Client: The target is a bacterial HTH cro/C1-type domain-containing protein: MEQVSLKIGERLKEIRNTRHLTLDEAAELTGVSKPMLGQIERGQSSPTINVLWKISTGLKIPLSFFCRQPETEYTVAGLSEKEMITEEDGGMRAYPLFPFDPARNVEVFYIEFDAGVQHDSMPHVEGVEEYIFLVQGALKMIIGGKEVVLQEKQSIRFGADISHTYHNVSDEVCTVYNVIFYPDN

The starting minibinder is: MSEEKKDLIELLEYLMELAKKEGKKDPAESLEDLYEKLVKSKKDPRSYYPFDRKIQEIMKKLQ

Backbone model:
């Protein structure tokens, strides 16, 4: 409880500084008084659910942001075997590079498909878009019944709220970067 | 356990405690159901977006 209240204060101050907002301006956007916002930022007061919701909606910050650590100016991501997700009996390996970020509504994977592997993906939530950047191999996609084949260095953007299939039609490992954008609320 | 999962668990525990302290029984129960889904799952989901979305829906009902 108290430790999370400190995180909320740190995140609130981070957003306010990044957006160059004064406490007065943040108070106007959220409907939360300037003294209350100041106390929350300093960790001197825990917000009620209603106050927390006012801050979230007024600043347009997802609630999950408030429990995250402050970000640095940059982040280097690499492939982690511990976080790798396997599908298709190990023939498909998805490495989270940038897990879902509620502040950006994005997540990024590096994915390997063994030769001949096919993966059927269920439709995502309405409005989700995906980019596939093909690094090695060839990838046949079926998107809403329409077929397209990506070659090396080709990329595609598509609406992922419909059924789609990935098929490595080459005789070598196919590798891609996959960026997924989620809609705002 | 991934950092995203840890962050969501911490958020859910916090929100459940607030809802109970404020006497908001139905939201507290909905949050507990979501918490149990997250904690008891042996396989992490590919994306935590659906959990984040559900939390927002539960909290919106507190208007």
């Amino acid at each position: 409880m108290e430790q999370v209240s400190l995180k909320i204060g740190e995140r609130l101050k981070e957003i306010r500084n990044t957006r160059h907002l004064t406490l007065d301006e943040a108070a106007e956007l959220t409907g939360v008084s300037k003294p209350m916002l100041g106390q929350i930022e300093r960790g001197q007061s825990s917000p009620t659910i209603n106050v927390l919701w006012k801050i979230s909606t007024g600043l347009k910050i997802p609630l999950s942001f408030f429990c995250r650590q402050p970000e640095t100016e940059y982040t280097v991501a690499g492939l982690s075997e511990k976080e790798m997700i396997t599908e298709e009996d190990g023939g498909m390996r998805a490495y989270p590079l940038f897990p879902f970020d509620p502040a950006r509504n994005v997540e990024v994977f590096y994915i390997e498909f063994d030769a001949g592997v096919q993966h059927d993906s269920m439709p995502h939530v309405e409005g989700v878009e995906e980019y596939i950047f093909l690094v090695q191999g060839a990838l046949k996609m079926i998107i809403g019944g329409k077929e397209v084949v990506l070659q090396e260095k080709q990329s595609i953007r598509f609406g992922a709220d419909i059924s789609h299939t990935y098929h490595n039609v080459s005789d070598e490992v196919c590798t891609v970067y996959n960026v997924i954008f989620y809609p705002d609320n | 356990m991934s950092e995203e999962k840890k962050d969501l668990i911490e958020l859910l525990e916090y929100l459940m405690e607030l809802a109970k302290k404020e006497g908001k029984k139905d939201p507290a129960e909905s949050l507990e159901d979501l918490y149990e889904k997250l904690v008891k799952s042996k396989k992490d989901p590919r994306s935590y977006y659906p959990f984040d979305r559900k939390i927002q829906e539960i909290m919106k009902k507190l208007q």

Consultant: All structures and binding changes discussed here are computed by a model, not measured.

Client: What does E4D+I55K do to the binder?

Consultant: It is predicted to weaken binding sharply. Glu4, in helix 1, lies against target Pro99 and Phe100, while Ile55, in helix 3, grazes target Leu63. The mutant has no reliable placement, so neither mutation can be singled out.

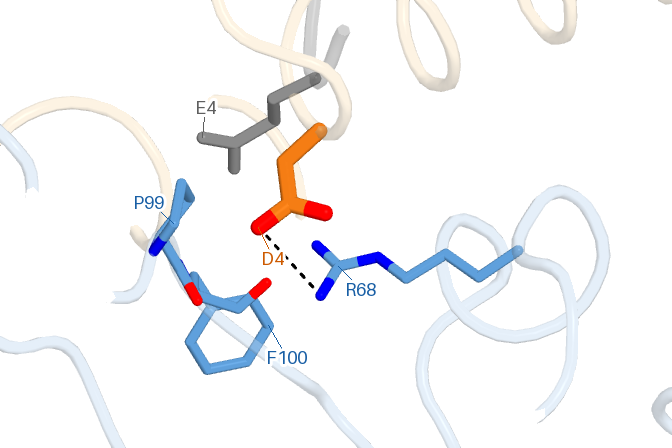
E4D near target Arg68, Pro99 and Phe100, with the old side chain gray, the new orange and target residues blue. Each close-up shows one of several predicted models, with close polar atoms joined by dashes; some don't hold up in repeat predictions, and the text doesn't count them.

Client: And Y14M+R53L?

Consultant: It underperforms in silico. Tyr14, in helix 1, covers target Met1, Val4 and Ile8; Arg53, in helix 3, only brushes target Val125 and Asn185. Losing the broad ring may matter, but this mutant's placement is also uncertain.

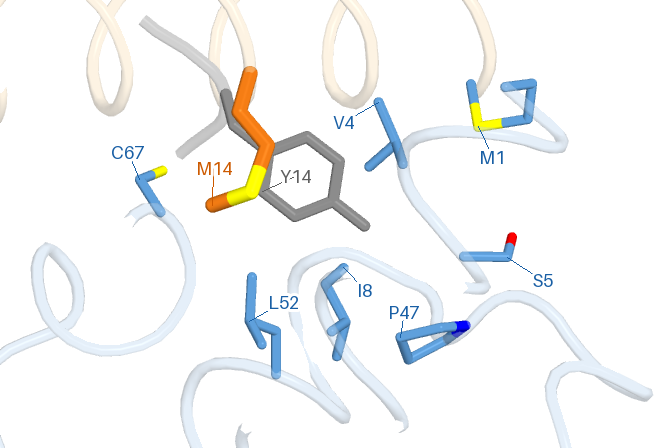
Y14M with target Met1, Val4, Ser5 and Ile8.

Client: What about P45A?

Consultant: That is computed to be favorable and becomes the current lead. Neither residue touches the target consistently, but binder Gln56 gains a hydrogen bond to target Leu63's backbone. Removing proline may let helix 3 settle differently.

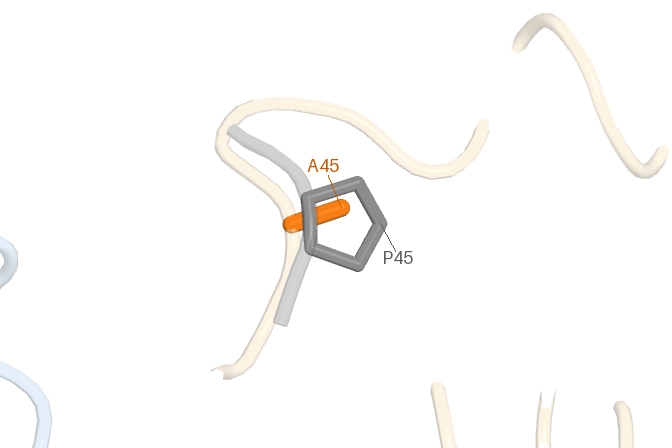
P45A, with no target residue close enough to draw.

Client: Does adding D7N+D52N help?

Consultant: Yes, it is predicted to strengthen binding, and both mutations carry forward. Asn7, in helix 1, rests on target Cys67, which aspartate hardly reaches. Asn52, in helix 3, keeps the hydrogen bond to target Ser64 and the contact with Phe100. Neutral amides may be easier to bury than carboxylates.

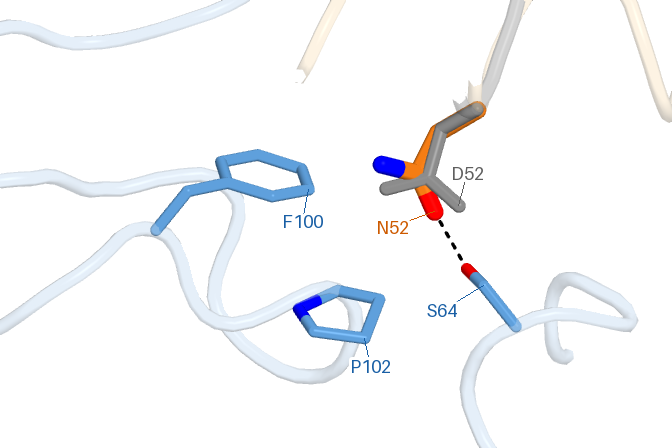
D52N with target Ser64, Phe100 and Pro102.

Client: How does A45N+K60I fare?

Consultant: By the model, it is much less likely to bind. Asn45 presses closer to target Ile85, and Ile60 replaces lysine against target Trp53. Binder Gln56 shifts toward Trp53, losing Pro62 and Leu63 along with its hydrogen bond, which suggests helix 3 is displaced.

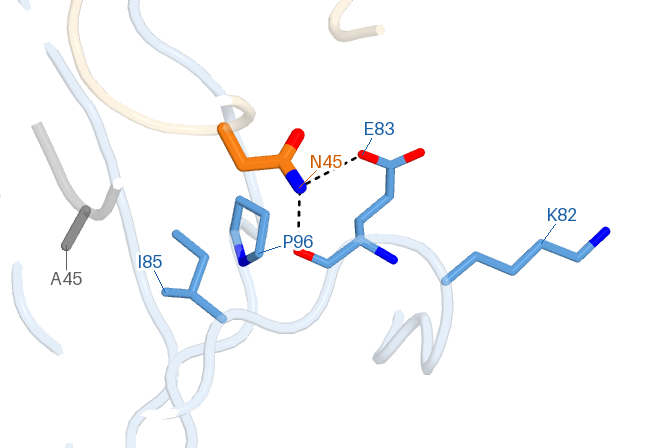
A45N with target Lys82, Glu83, Ile85 and Pro96, the old binder overlaid on the new pose.

Client: And Y49I+K60R?

Consultant: It underperforms badly in silico. Tyr49, in helix 3, touches target Phe100, Val125 and Tyr182 and hydrogen-bonds to Pro183's backbone; isoleucine holds none of these. Arg60 still meets target Trp53, but binder Ser47 loses its hydrogen bonds to target Glu107 and Tyr182.

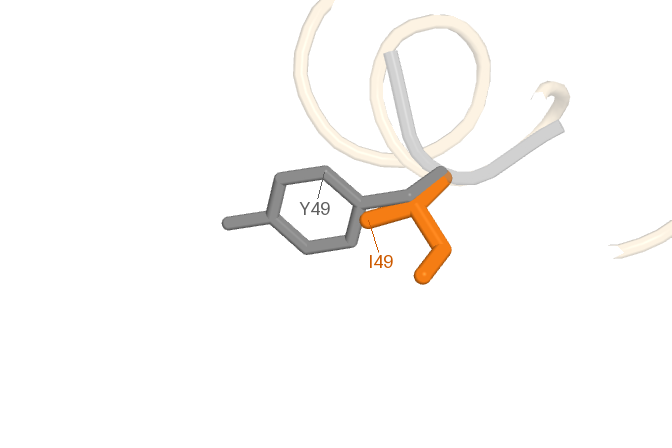
Y49I, the old binder overlaid on the new pose, with no target residue close enough to draw.

Client: What happens with Q56L+L62A in helix 3?

Consultant: The pair outperforms the current lead in silico and replaces it. Leu56 gives up glutamine's Pro62 contact and hydrogen bond to Leu63, instead nestling among target Trp53, Thr57 and Leu63, with a backbone hydrogen bond to Trp53. Ala62 largely releases target Ile49. Binder Glu4 gains a hydrogen bond to target Ser64, while Ser47 loses its bonds. Leucine plausibly suits this hydrophobic patch, though its contribution isn't isolated.

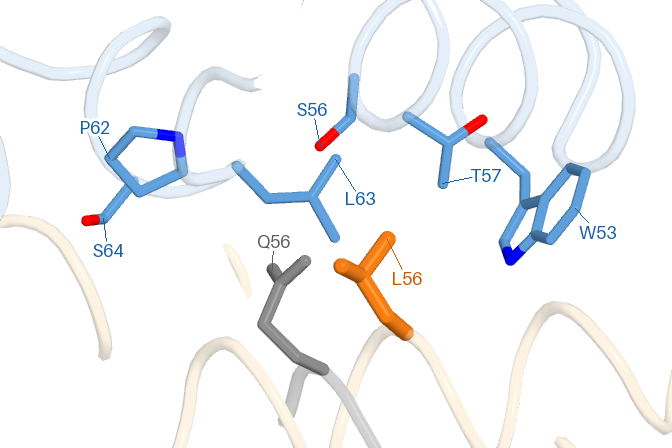
Q56L with target Trp53, Thr57, Pro62 and Leu63.

Client: How about L8V+L11M in helix 1?

Consultant: The model finds that unfavorable. Val8 still touches target Ser64, but Met11 loses it, keeping Leu63 and Cys67. Binder Glu4 and Ala45 also leave target Phe100, so the leucines' shape may help seat the binder.

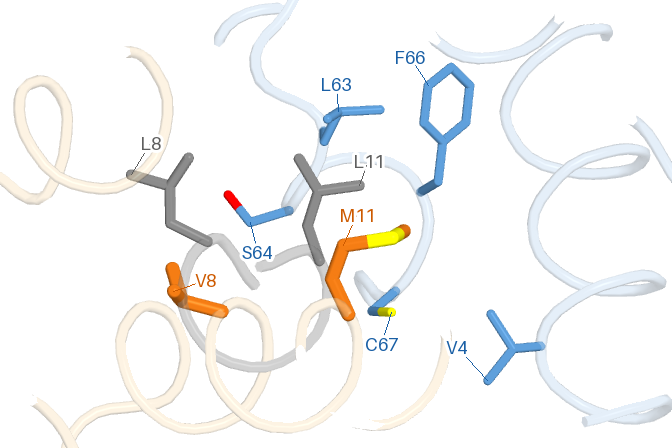
L8V+L11M with target Val4, Leu63, Ser64 and Cys67.

Client: And M59L?

Consultant: Predicted binding is about the same, so the current lead stays. Met59, in helix 3, reaches target Ile49, Leu52, Trp53 and Leu63. The shorter leucine keeps Ile49 and Trp53, which apparently suffices.

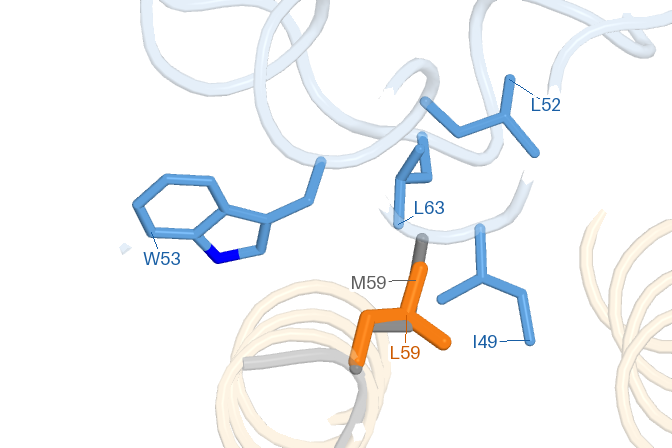
M59L with target Ile49, Leu52, Trp53 and Leu63.

Client: What does I55M do?

Consultant: It is computed to be strongly unfavorable. Both side chains touch target Leu63, yet binder Glu4 loses target Phe100, Asn7 loses Arg68, and Arg46 loses its hydrogen bond to Met122's backbone. Compact, branched isoleucine may brace the binder better than flexible methionine.

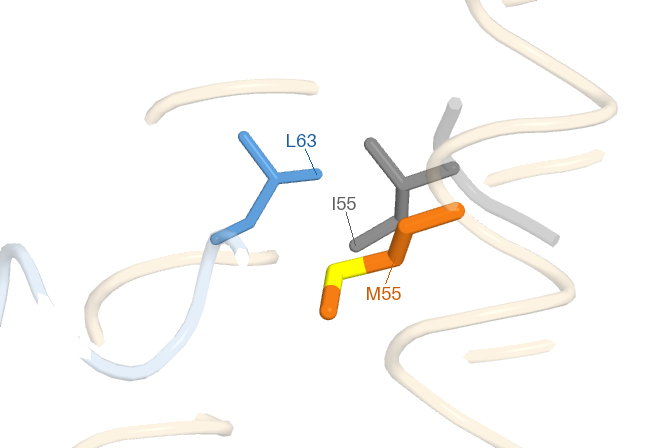
I55M beside target Leu63.

Client: What about Y49I+M59L?

Consultant: It comes out roughly level in silico and isn't adopted. Ile49 keeps target Phe100 and Tyr182 but loses Val125, Pro183, Asn185 and both hydrogen bonds. Leu59 again holds target Ile49 and Trp53. Binder Arg46 trades target Met122 for Tyr182, but the contacts don't clearly explain the tie.

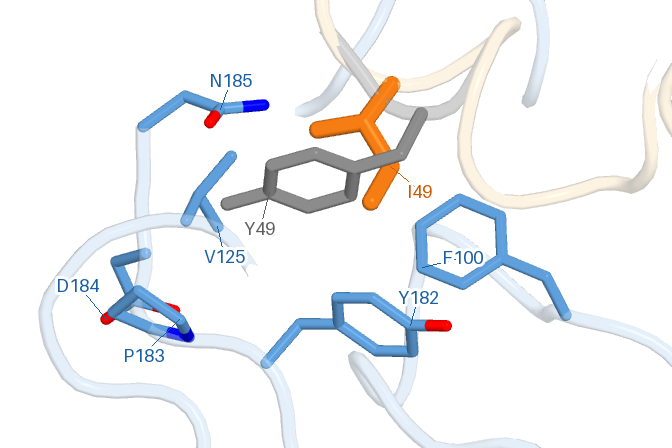
Y49I with target Phe100, Val125, Tyr182, Pro183 and Asn185.

Client: And E17V+E22D in helix 1?

Consultant: The model predicts much weaker binding and cannot place the mutant confidently. Glu17 lies against target Met1, while Glu22 touches target Thr48 and Ile49 and hydrogen-bonds to the latter's backbone. Aspartate may fall short of that bond, and valine is a poorer helix former.

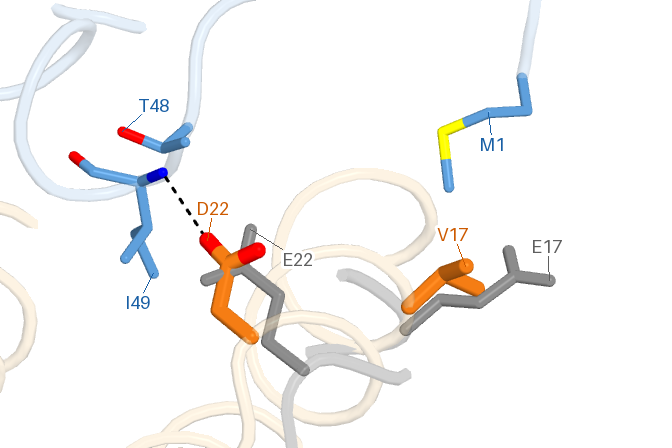
E17V+E22D with target Met1, Thr48 and Ile49.

Client: How does L8V+I55M compare?

Consultant: It underperforms by a wide margin in silico. Val8 and Met55 now only skim target Ser64 and Leu63, respectively, and binder Glu4 and Ala45 lose target Phe100. Since I55M is costly alone, valine's share is unclear.

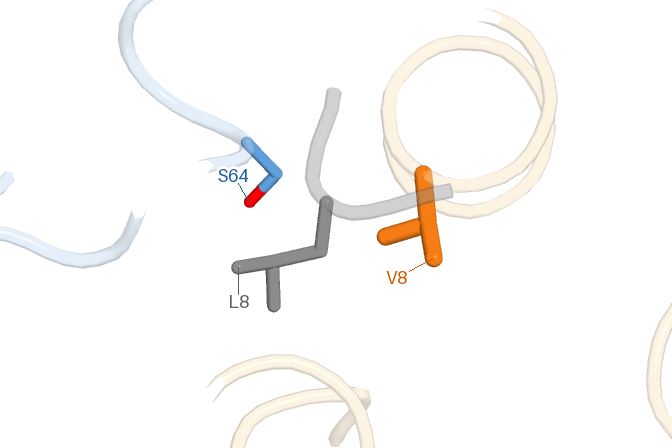
L8V beside target Ser64.

Client: And Y48I+I55M?

Consultant: This mutant is far less likely to bind, by the model. Ile48, in helix 3, meets target Phe100 more fully than tyrosine does, and Met55 keeps Leu63. However, binder Glu4 loses target Ser64 and Pro102, and Asn7 loses Arg68. The added contact doesn't appear to offset I55M.

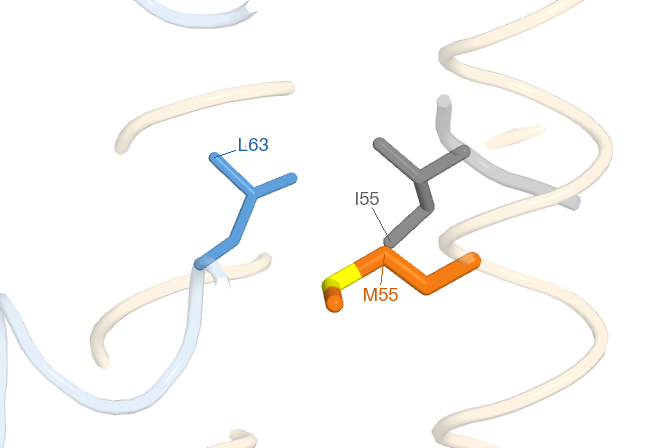
I55M beside target Leu63.

Client: What about A45Y+L56W?

Consultant: It is predicted to weaken binding greatly. Tyr45 exchanges alanine's contact with target Phe100 for a broad patch including Ile85, Met92 and Phe109, but Trp56 retains only target Trp53. Binder Glu4 loses Ser64 and approaches the similarly charged target Glu107. The bulky rings probably force a poorer overall fit.

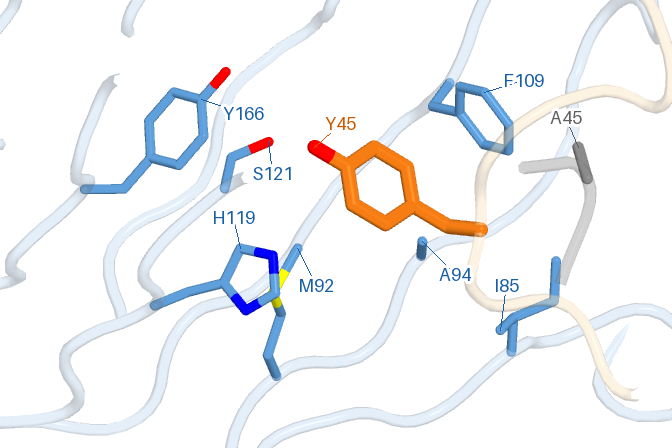
A45Y with target Ile85, Met92, Ala94 and Phe109, the old binder overlaid on the new pose.

Client: And L8I+M59L?

Consultant: The computed effect is unfavorable. Ile8 scarcely reaches target Ser64, and Leu59 loses Leu52. Binder Ala45 leaves target Phe100, and Arg46 exchanges Met122 and His124 for Phe109. With M59L neutral alone, L8I is the likelier cause, perhaps because branching near the backbone fits poorly here.

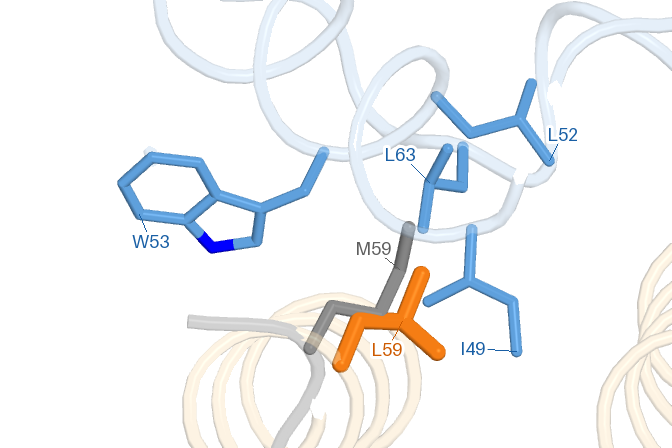
M59L with target Ile49, Leu52, Trp53 and Leu63.

Client: How does K25P+Y49I do?

Consultant: It underperforms in silico. Position 25, in helix 2, has no lasting target contact with either residue. Ile49 again keeps only target Phe100 and Tyr182, and binder Arg46 loses target Met122 and His124. Proline's own effect is unclear.

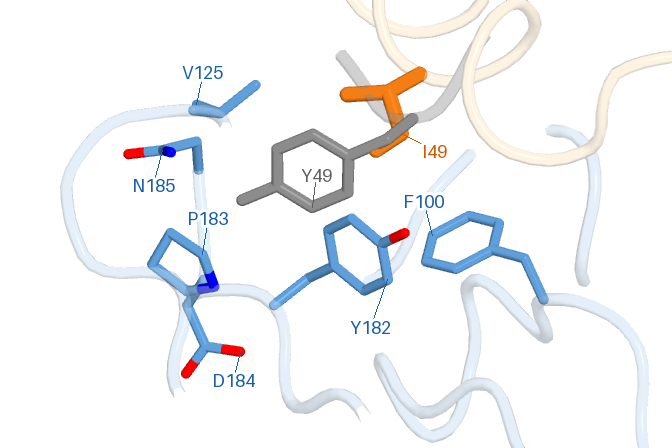
Y49I with target Phe100, Val125, Tyr182, Pro183 and Asn185.

Client: And Y49I by itself?

Consultant: The model predicts weaker binding. Isoleucine retains target Phe100 and Tyr182 but loses Val125, Pro183, Asn185 and the hydrogen bonds, while binder Arg53 also leaves Asn185. Tyrosine's reach and hydroxyl seem useful, although the tie for Y49I+M59L suggests their value depends on context.

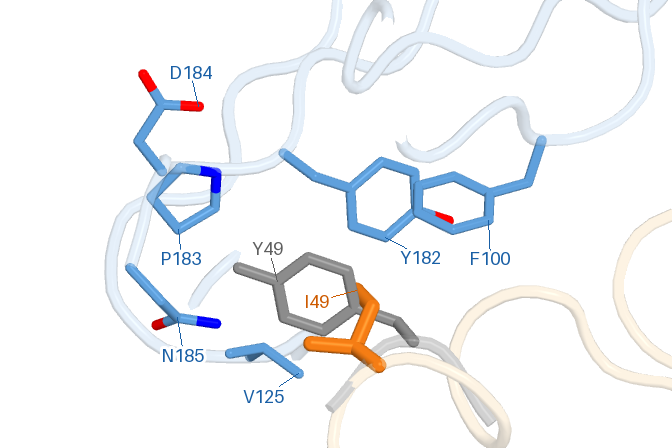
Y49I with target Phe100, Val125, Tyr182, Pro183 and Asn185.

Client: Which design comes out best overall?

Consultant: The one carrying D7N+P45A+D52N+Q56L+L62A, which far outperforms the starting binder in silico and has a confidently predicted interface: MSEEKKNLIELLEYLMELAKKEGKKDPAESLEDLYEKLVKSKKDARSYYPFNRKILEIMKKAQ

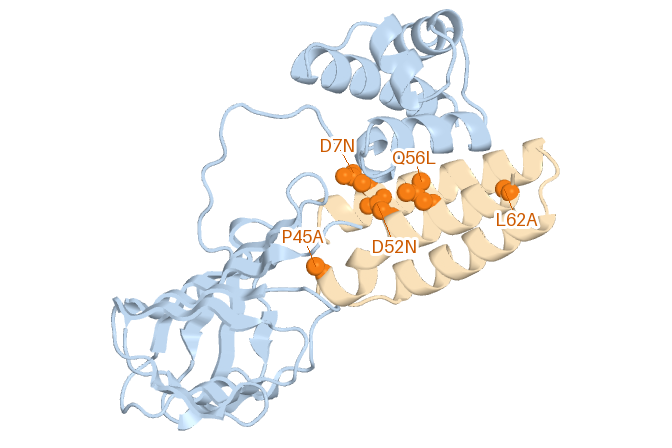
The final complex, with the target pale blue, the binder pale orange and changed side chains as orange spheres.

Client: What does this target want from a binder?

Consultant: The predictions favor medium-sized hydrophobic side chains against target Ile49, Trp53 and Leu63: Ile55, Leu56 and methionine or leucine at 59. In helix 1, they favor Leu8 and Leu11 around target Ser64, Tyr14 over the target's N-terminus, and Glu22 reaching target Ile49's backbone. Neutral Asn7 and Asn52 suit the stretch around target Ser64 and Cys67. Near target Phe100, small Ala45 is preferred, with Tyr49 extending to Pro183 and Asn185.

The clearest things to avoid are methionine at 55 and proline at 45; isoleucine at 49 usually fares worse too. Bulky rings at 45 and 56, valine or isoleucine at 8, and a shorter acid at 22 also look unfavorable, though that evidence, like the support for several preferred residues, comes only from paired mutations.